# Notebook: a nanobody on the strand face of a transglutaminase-like domain

The site centers on a phenylalanine. It sits on a strand of the target, with valines on neighboring strands forming a greasy patch around it and arginines bringing positive charge to the edges. The target is a transglutaminase-like domain-containing protein from an Alphaproteobacteria bacterium, and the sequence shown may be only one domain of it.

Target sequence: MPVQPTIGRMSLSEAQAYLNGGLVGLDVFQLREGVPPISEALRSGRLRYERRDEEEHWKNIREIWADGFGDCEDLASAIAAELIFFRGHRAELRLFRVRPGLVHAVAVDLTTGEVYDPSRTGGMGAP

The binder is a nanobody, numbered sequentially along the chain shown.

Starting binder sequence: QVQLVETGGGLVQPGGSLKLSCAASGSISSGYVLGWYRQAPGKQRELVATMFPDDTTNSEDSVKGRFTISRDNAKNTVYLQMNSLKPEDTAVYYCNALRLGGGGGDYWGQGTQVTVSS

Predicted structure:
């Protein structure tokens, strides 16, 4: 099943590798440059989780702040980057087919094992 | 609403084995991250092992090779096989089921005590 139209048809595993090797890395770089982390803002509602089926672009942290929201891939990539940069943990984004036609992204802290689902409200989906 | 109930805890000698079970009152067959956590007195709760929806697993470094998470979807049950137990494995063990996507639930059991002692 294709994941994103703009990067062609990829398996779920290929899309996951692409996001971890690209977007998470860019997010780490932006955090190092001083771009604010998104986790507190996501917990407080200042930044929102929104499912945007028409979007063909995965947002980096700067873009999340500019738009005020991200989908699960955007936010999970940012959260993984925060775990890497601020806590020094091993972390990654993981993709799962959670039901037919629905792929969902989470951040996994590989050092502690914690799983963060950015679609969860009230701060339960962010570190 | 899913209720989780752990069983199988007890007292065991160092080097021994236990198998913990976690029975779910509802389906946990797809879309869940399943996990076992433990909490020793005076310590923070820590993740022990995880099973992802694609059946891949992860475990904490100190239990790798000794503990194995598994599941039986027909019985709505998740297991933790614990081998080569050490006194430092003494803790209350909790089962967790996290439903992914769409504001899903985060369900916890009440825990089962495991004590590894001579």
């Amino acid at each position: 099943m294709p994941v994103q139209p703009t990067i062609g048809r990829m398996s779920l595993s290929e899309a996951q590798a692409y996001l971890n090797g690209g977007l998470v890395g860019l997010d780490v770089f932006q955090l190092r440059e001083g771009v604010p982390p998104i986790s507190e803002a996501l917990r407080s509602g200042r930044l929102r989780y929104e499912r945007r089926d028409e979007e063909e672009h995965w947002k980096n942290i700067r873009e999340i702040w500019a738009d005020g929201f991200g989908d699960c891939e955007d936010l999970a990539s940012a959260i993984a980057a925060e775990l890497i940069f601020f806590r020094g943990h091993r972390a990654e984004l993981r993709l799962f087919r959670v039901r037919p036609g629905l792929v969902h992204a989470v951040a996994v802290d590989l050092t502690t094992g914690e799983v963060y689902d950015p679609s969860r409200t009230g701060g339960m989906g962010a570190p | 609403q899913v209720q989780l109930v752990e069983t199988g805890g007890g007292l065991v000698q160092p080097g021994g084995s236990l198998k913990l079970s976690c029975a779910a009152s509802g389906s946990i067959s797809s879309g869940y991250v399943l996990g076992w956590y433990r909490q020793a007195p005076g310590k923070q709760r820590e993740l022990v092992a995880t099973m992802f929806p694609d059946d891949t697993t992860n475990s904490e470094d100190s239990v790798k090779g000794r503990f194995t998470i598994s599941r039986d979807n027909a019985k709505n049950t998740v297991y933790l096989q614990m081998n080569s137990l050490k006194p430092e494995d003494t803790a209350v063990y909790y089962c967790n089921a996290l439903r992914l996507g769409g504001g899903g639930g985060d369900y916890w059991g009440q825990g089962t005590q495991v004590t590894v002692s001579s």

The phenylalanine is the target's F96. In the starting model, the binder's F52, P53 and D54, all in CDR2, rest against it, and so does L100 from CDR3. L100 also reaches the target's V98, V106 and D117. Beside it, the glycine-rich stretch of CDR3 bonds through its backbone: G101 to D117, G102 to S119, G104 to R120. L98 lies against V115 and R120, and the framework residue L47 covers G113. One feature looks awkward: the binder's R99 sits near the target's own R99, like charge facing like.

Structures and binding effects alike are computed, the effects by scoring modelled interfaces; nothing here is measured. Each design is compared with the template, the best design so far.

## L100->V + G101->R

A change is made to the binder: L100->V + G101->R. Both positions are in CDR3. L100 fills the greasy patch around F96, and G101 bonds through its backbone to D117. The predicted outcome for binding is a steep decline, and the template stands.

No reliable placement emerges for either new residue. Valine is shorter than leucine, and arginine puts bulk and charge where glycine had no side chain, so a poorer fit is plausible. The pair does not show which mutation matters more.

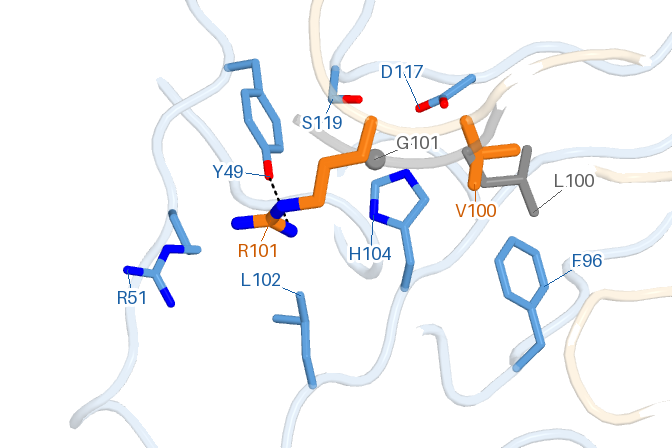
Close-up of L100->V + G101->R, old side chains gray, new ones orange, and target residues including F96, H104 and D117 blue. Each close-up shows one of several predicted models, with close polar atoms joined by dashes; the discussion ignores those that don't recur across predictions.

## P53->G + G105->S

The next design changes CDR2 and CDR3 together. P53 rests on F96, while G105 makes only slight contact with R120. Once P53->G + G105->S is made, the binder is predicted to grip the target much more loosely than the template does, so the template is kept.

The modelled interface is too uncertain to read new contacts from. Glycine has no side chain to cover F96 and makes the loop more flexible, which may contribute. The serine's share is unknown.

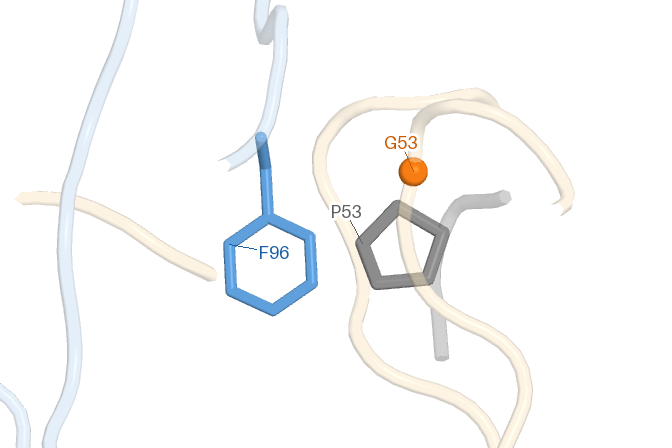
Close-up of P53->G, with the target's F96 drawn.

## T50->S

Mutant: T50->S, a single mutation at the start of CDR2, where threonine lightly touches G113. Predicted classification: affinity-neutral. The template does not change.

Serine makes no lasting contact with the target. It is threonine without a methyl group, so a small change at a weak contact probably has little to disturb.

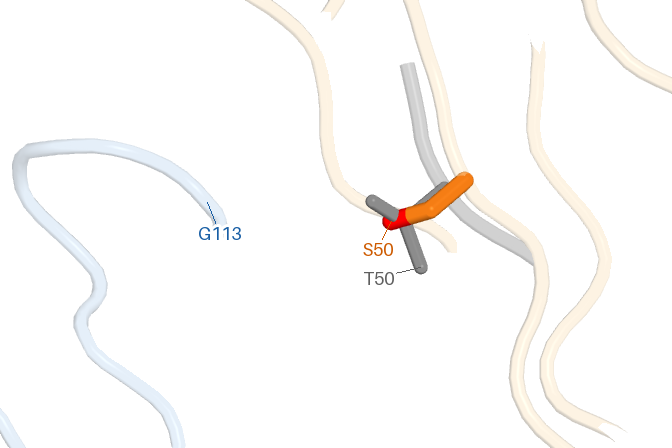
Close-up of T50->S, with the target's G113 drawn.

## G31->F

G31 lies in CDR1 and only grazes V98. The thing to know about G31->F is that it is predicted to weaken the interaction with the target severely. The mutation is not carried forward.

The model gives no dependable position for the phenylalanine. A large aromatic ring replaces a residue with no side chain, and the likely problem is room, either against the target or within the loop itself. As the only mutation in this design, it accounts for the predicted loss.

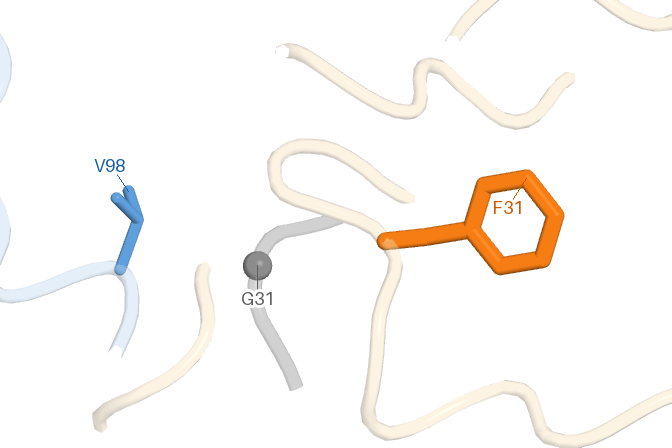
Close-up of G31->F, the variant laid onto the earlier design's pose, with the target's V98 drawn.

## T50->W + F52->Y

A change is made to the binder: T50->W + F52->Y. T50 has its light touch on G113; F52 is a main CDR2 contact, lying against R94, F96 and V108. The predicted outcome for binding is a large decline, and the template remains in place.

Neither aromatic residue is placed with confidence. Tryptophan is far bulkier than threonine, while tyrosine only adds a hydroxyl to phenylalanine, so crowding at position 50 is the simpler guess. This design cannot separate the two.

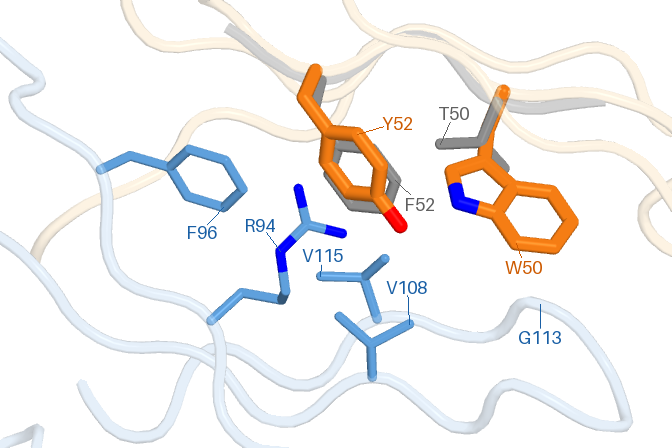
Close-up of T50->W + F52->Y, the variant laid onto the earlier design's pose, with target residues including R94, F96 and G113 drawn.

## T56->P + D106->E

Here the binder's T56, in CDR2, sits at the margin of R94, and D106, late in CDR3, sits at the margin of R120. Once T56->P + D106->E is made, the binder is expected to hold the target far more loosely than the template does. Neither mutation is kept.

The new contacts cannot be read reliably. Glutamate keeps aspartate's negative charge but is longer, whereas proline stiffens the backbone and loses threonine's hydroxyl. Proline may be the more disruptive of the two, though nothing here isolates it.

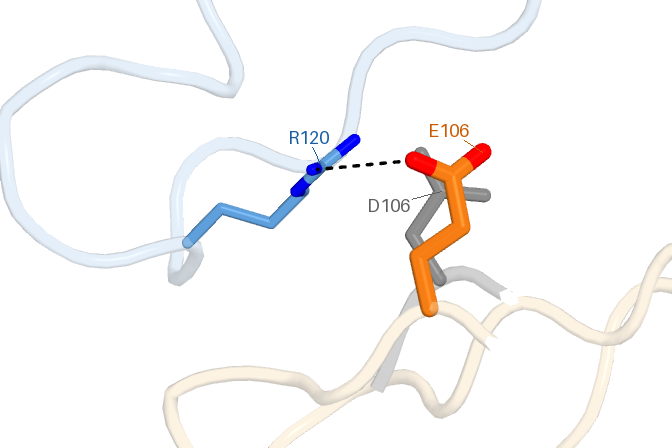
Close-up of D106->E, with the target's R120 drawn.

## L100->P

Mutant: L100->P, alone this time. The leucine it replaces reaches F96, V98, V106 and D117. Predicted classification: strongly affinity-reducing. The template keeps its leucine.

The altered loop has no trustworthy placement. Proline is more compact than leucine and restricts the backbone, so it probably fills the greasy patch less well and may bend the loop away from its earlier path.

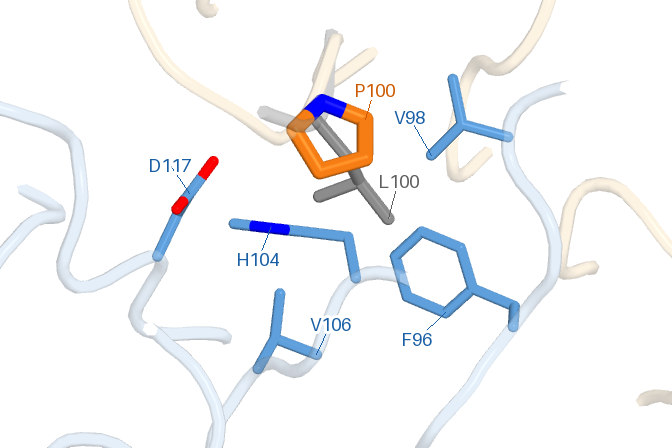
Close-up of L100->P, with target residues including F96, V98 and V106 drawn.

## L100->K + G104->A

The same leucine changes again, now alongside G104, whose backbone bonds to R120. The thing to know about L100->K + G104->A is that it is predicted to weaken the interaction with the target, though the model does not rank it as a severe loss. The template is unchanged.

Neither residue settles into a confident contact. Lysine carries a positive charge into a largely greasy patch, a plausible cost. The effect of the alanine cannot be told apart from it.

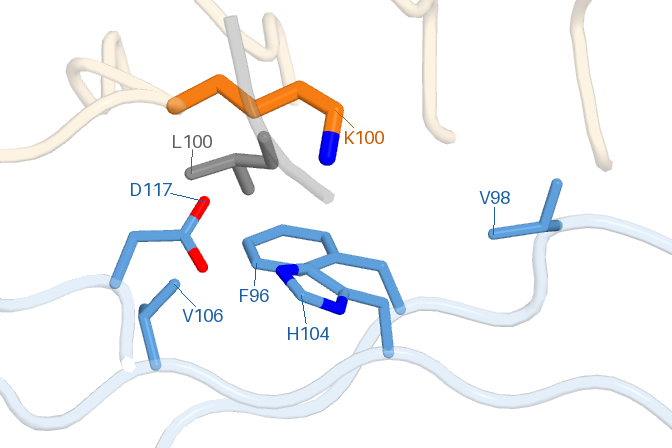
Close-up of L100->K, with target residues including F96, V106 and D117 drawn.

## L100->P + G105->D

A change is made to the binder: L100->P + G105->D. L100 is the residue buried against F96 and the valines; G105 barely meets R120. The predicted outcome for binding is a large decline, so both positions revert to the template.

The interface is again poorly defined. The proline already carries a large predicted penalty by itself and probably dominates here. Aspartate's negative charge could in principle suit R120, but this pairing gives no fair view of it.

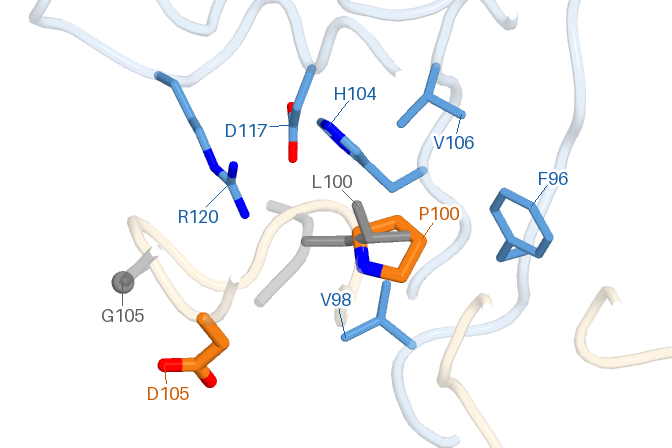
Close-up of L100->P + G105->D, with target residues including F96, D117 and R120 drawn.

## L98->I + D106->G

L98 lies against V115 and R120, and D106 lightly touches R120. Once L98->I + D106->G is made, the binder is predicted to grip the target much more loosely than the template does. Neither mutation is carried forward.

No firm new contacts are modelled. Isoleucine is as greasy as leucine but branches differently, while glycine removes a negative charge near an arginine. Either could matter, and the contacts do not settle the question.

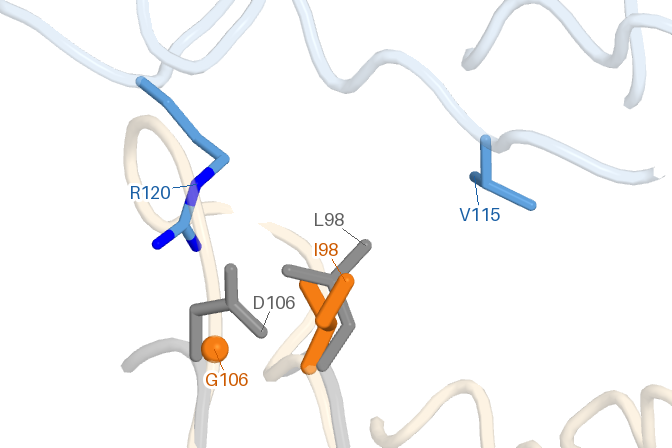
Close-up of L98->I + D106->G, the variant laid onto the earlier design's pose, with the target's V115 and R120 drawn.

## T50->K + G101->A

Mutant: T50->K + G101->A. T50 has only its slight contact with G113, and G101 bonds through its backbone to D117. Predicted classification: affinity-enhancing. Both mutations enter the template.

K50 now lies along V115. A101 keeps the backbone bond to D117, and its small side chain meets H104. The neighboring G102 loses its backbone bond to S119. The added side-chain contact at both positions probably outweighs that loss, but the credit is shared.

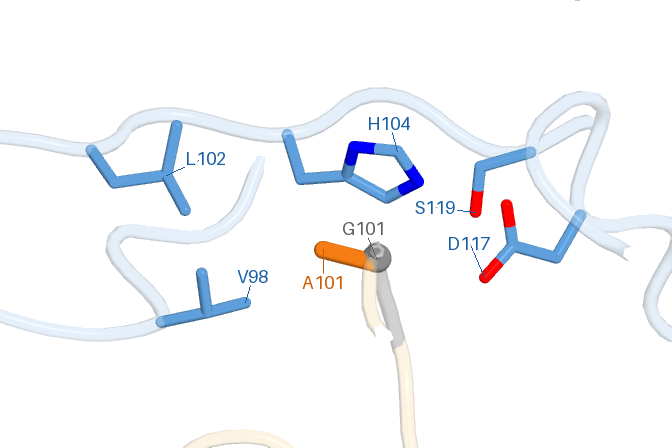
Close-up of G101->A, with target residues including H104, D117 and S119 drawn.

## S30->Y + P53->T

S30, in CDR1, skims V98, while P53 still covers F96. The thing to know about S30->Y + P53->T is that it is predicted to weaken the interaction with the target badly. The template keeps the serine and the proline.

The model is unsure where both new residues go. Tyrosine adds considerable bulk in CDR1, and threonine is more polar than the proline that faces F96. Both are reasonable suspects, and the design cannot choose between them.

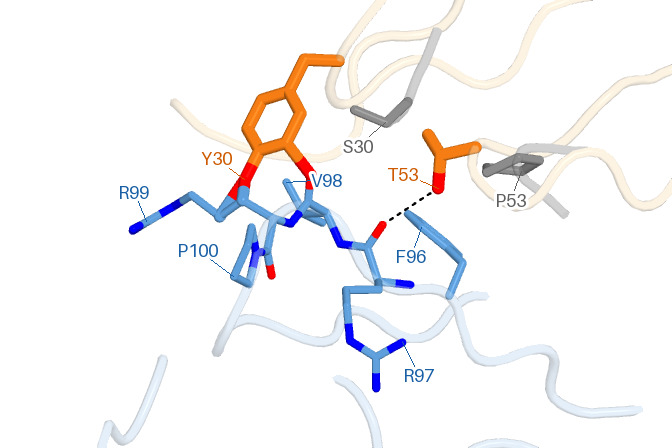
Close-up of S30->Y + P53->T, with target residues including F96 and V98 drawn.

## S30->V + L100->Y

A change is made to the binder: S30->V + L100->Y. The serine has its faint contact with V98; the leucine occupies the patch formed by F96, V98 and V106, and also touches D117. The predicted outcome for binding is a steep decline, and the template holds.

No confident contacts replace the old ones. Tyrosine is larger than leucine and carries a polar hydroxyl, so it may not fit the same space. The valine's part is not isolated.

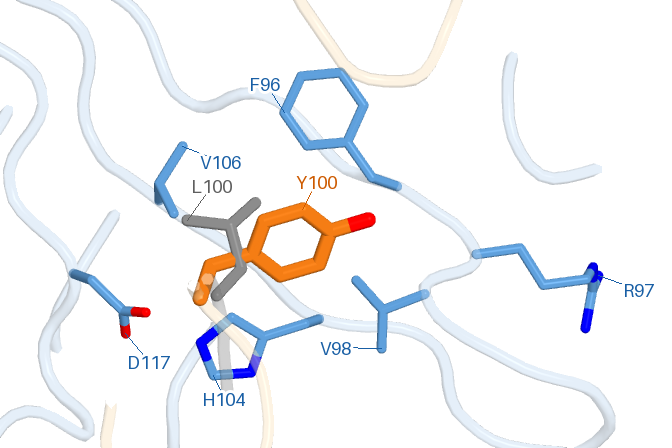
Close-up of L100->Y, the variant laid onto the earlier design's pose, with target residues including F96, V98 and V106 drawn.

## F52->Y + G104->D

In the current template, F52 touches F96, V108 and V115, and G104 has no steady contact with the target. Once F52->Y + G104->D is made, the binder is predicted to grip the target more tightly than the template does. Both mutations are kept.

Y52 stays against F96 and V108 but leaves V115. D104 bonds through its backbone to R120, and through its side chain to both the backbone and side chain of T121. K50 also gains contact with G113. The new polar bonds at D104 are the likeliest reason, although the two mutations arrive together.

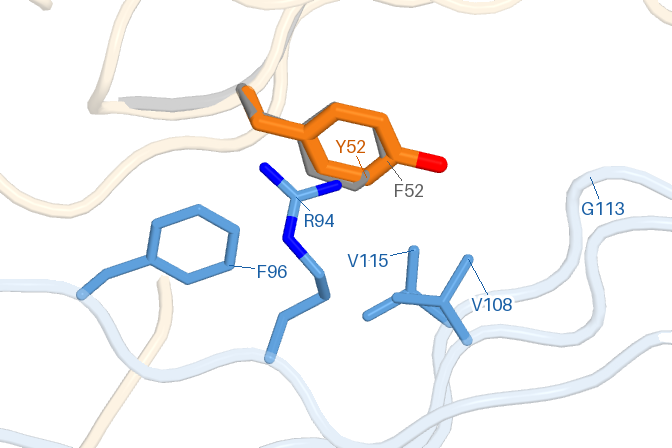
Close-up of F52->Y, with target residues including F96, V108 and V115 drawn.

## N58->Y

Mutant: N58->Y, a single mutation at the far end of CDR2, where asparagine only brushes L110. Predicted classification: affinity-enhancing. Tyrosine joins the template.

The side chain of Y58 bonds to the backbone of T111 and T112 and lies against T112 and G113. Y52 gains a side-chain bond to the backbone of G113 and regains V115. In exchange, K50 and L98 lose V115, and D54 loses a salt bridge with R94. Tyrosine's larger ring and its hydroxyl probably explain the gain, since they offer both surface and a polar bond.

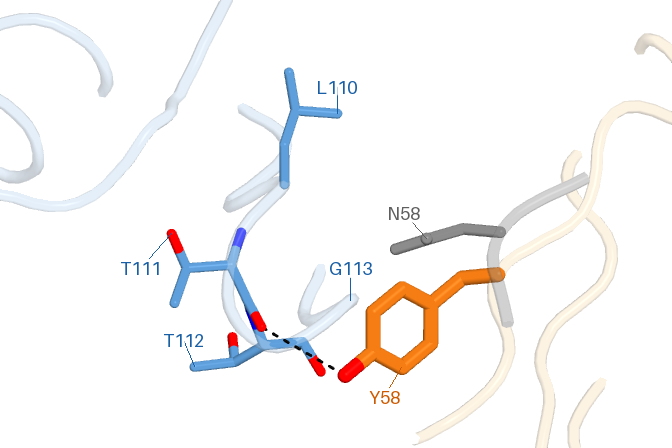
Close-up of N58->Y, with the target's L110, T111, T112 and G113 drawn.

## L98->I + L100->V

By now L98 only skirts R120, while L100 still holds F96, V98, V106 and D117. The thing to know about L98->I + L100->V is that it is predicted to weaken the interaction with the target. The template stays as it is.

I98 still only skirts R120. V100 keeps F96 and D117 but loses V98 and V106, as a shorter side chain might. Y52 and D54 also come away from F96. Some changes look favorable: D54 regains its salt bridge with R94, A101 reaches F96, and the two R99 residues are no longer in close opposition. They do not appear to compensate.

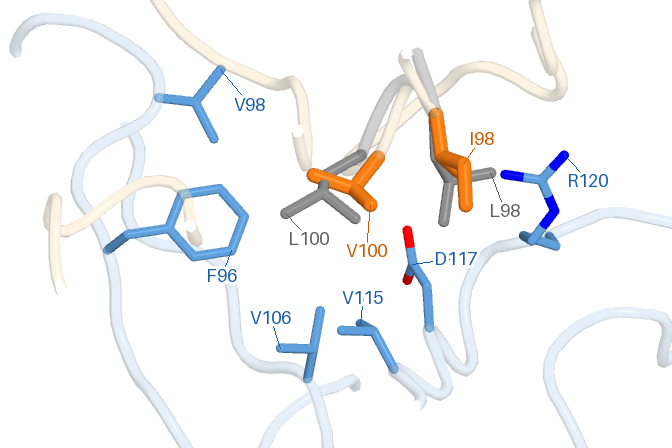
Close-up of L98->I + L100->V, with target residues including F96, V98 and V106 drawn.

## The final design

The best design overall is the template that carries T50->K, G101->A, F52->Y, G104->D and N58->Y. It is predicted to bind far better than the starting nanobody, with a confidently modelled interface.

Final binder sequence: QVQLVETGGGLVQPGGSLKLSCAASGSISSGYVLGWYRQAPGKQRELVAKMYPDDTTYSEDSVKGRFTISRDNAKNTVYLQMNSLKPEDTAVYYCNALRLAGGDGDYWGQGTQVTVSS

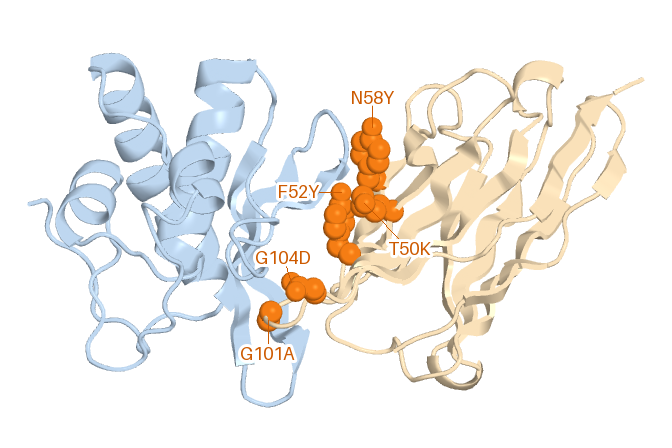
The whole final complex, target pale blue and binder pale orange, with the side chains that differ from the start shown as orange spheres.

## What this target wants from a binder

The predictions favor a greasy core around F96. L100 is its anchor: valine, proline, lysine and tyrosine all fare worse there, and proline does so alone. A mid-sized, uncharged, flexible side chain seems to suit the spot. P53 also looks worth keeping, though glycine and threonine were each tried only with a partner.

Around that core, the predictions favor side chains that add polar bonds. Tyrosine at 58 has the clearest support, having been tested alone, and it reaches the backbone of T111 and T112. Aspartate at 104 suits the R120 and T121 edge, and tyrosine at 52 works beside it, but those two share their credit. Lysine at 50 ends up against G113 and in a salt bridge with E114. It arrived with alanine at 101, which keeps the backbone bond to D117; serine at 50 changes little.

What to avoid is bulk in tight places, most clearly phenylalanine at 31. Arginine at 101, tryptophan at 50 and larger residues at 30 also appear in weaker designs, always with partners. Changes at D106 fare poorly too, again never alone. The binder's R99 still faces the target's R99 in the final model, and no design here tests a replacement.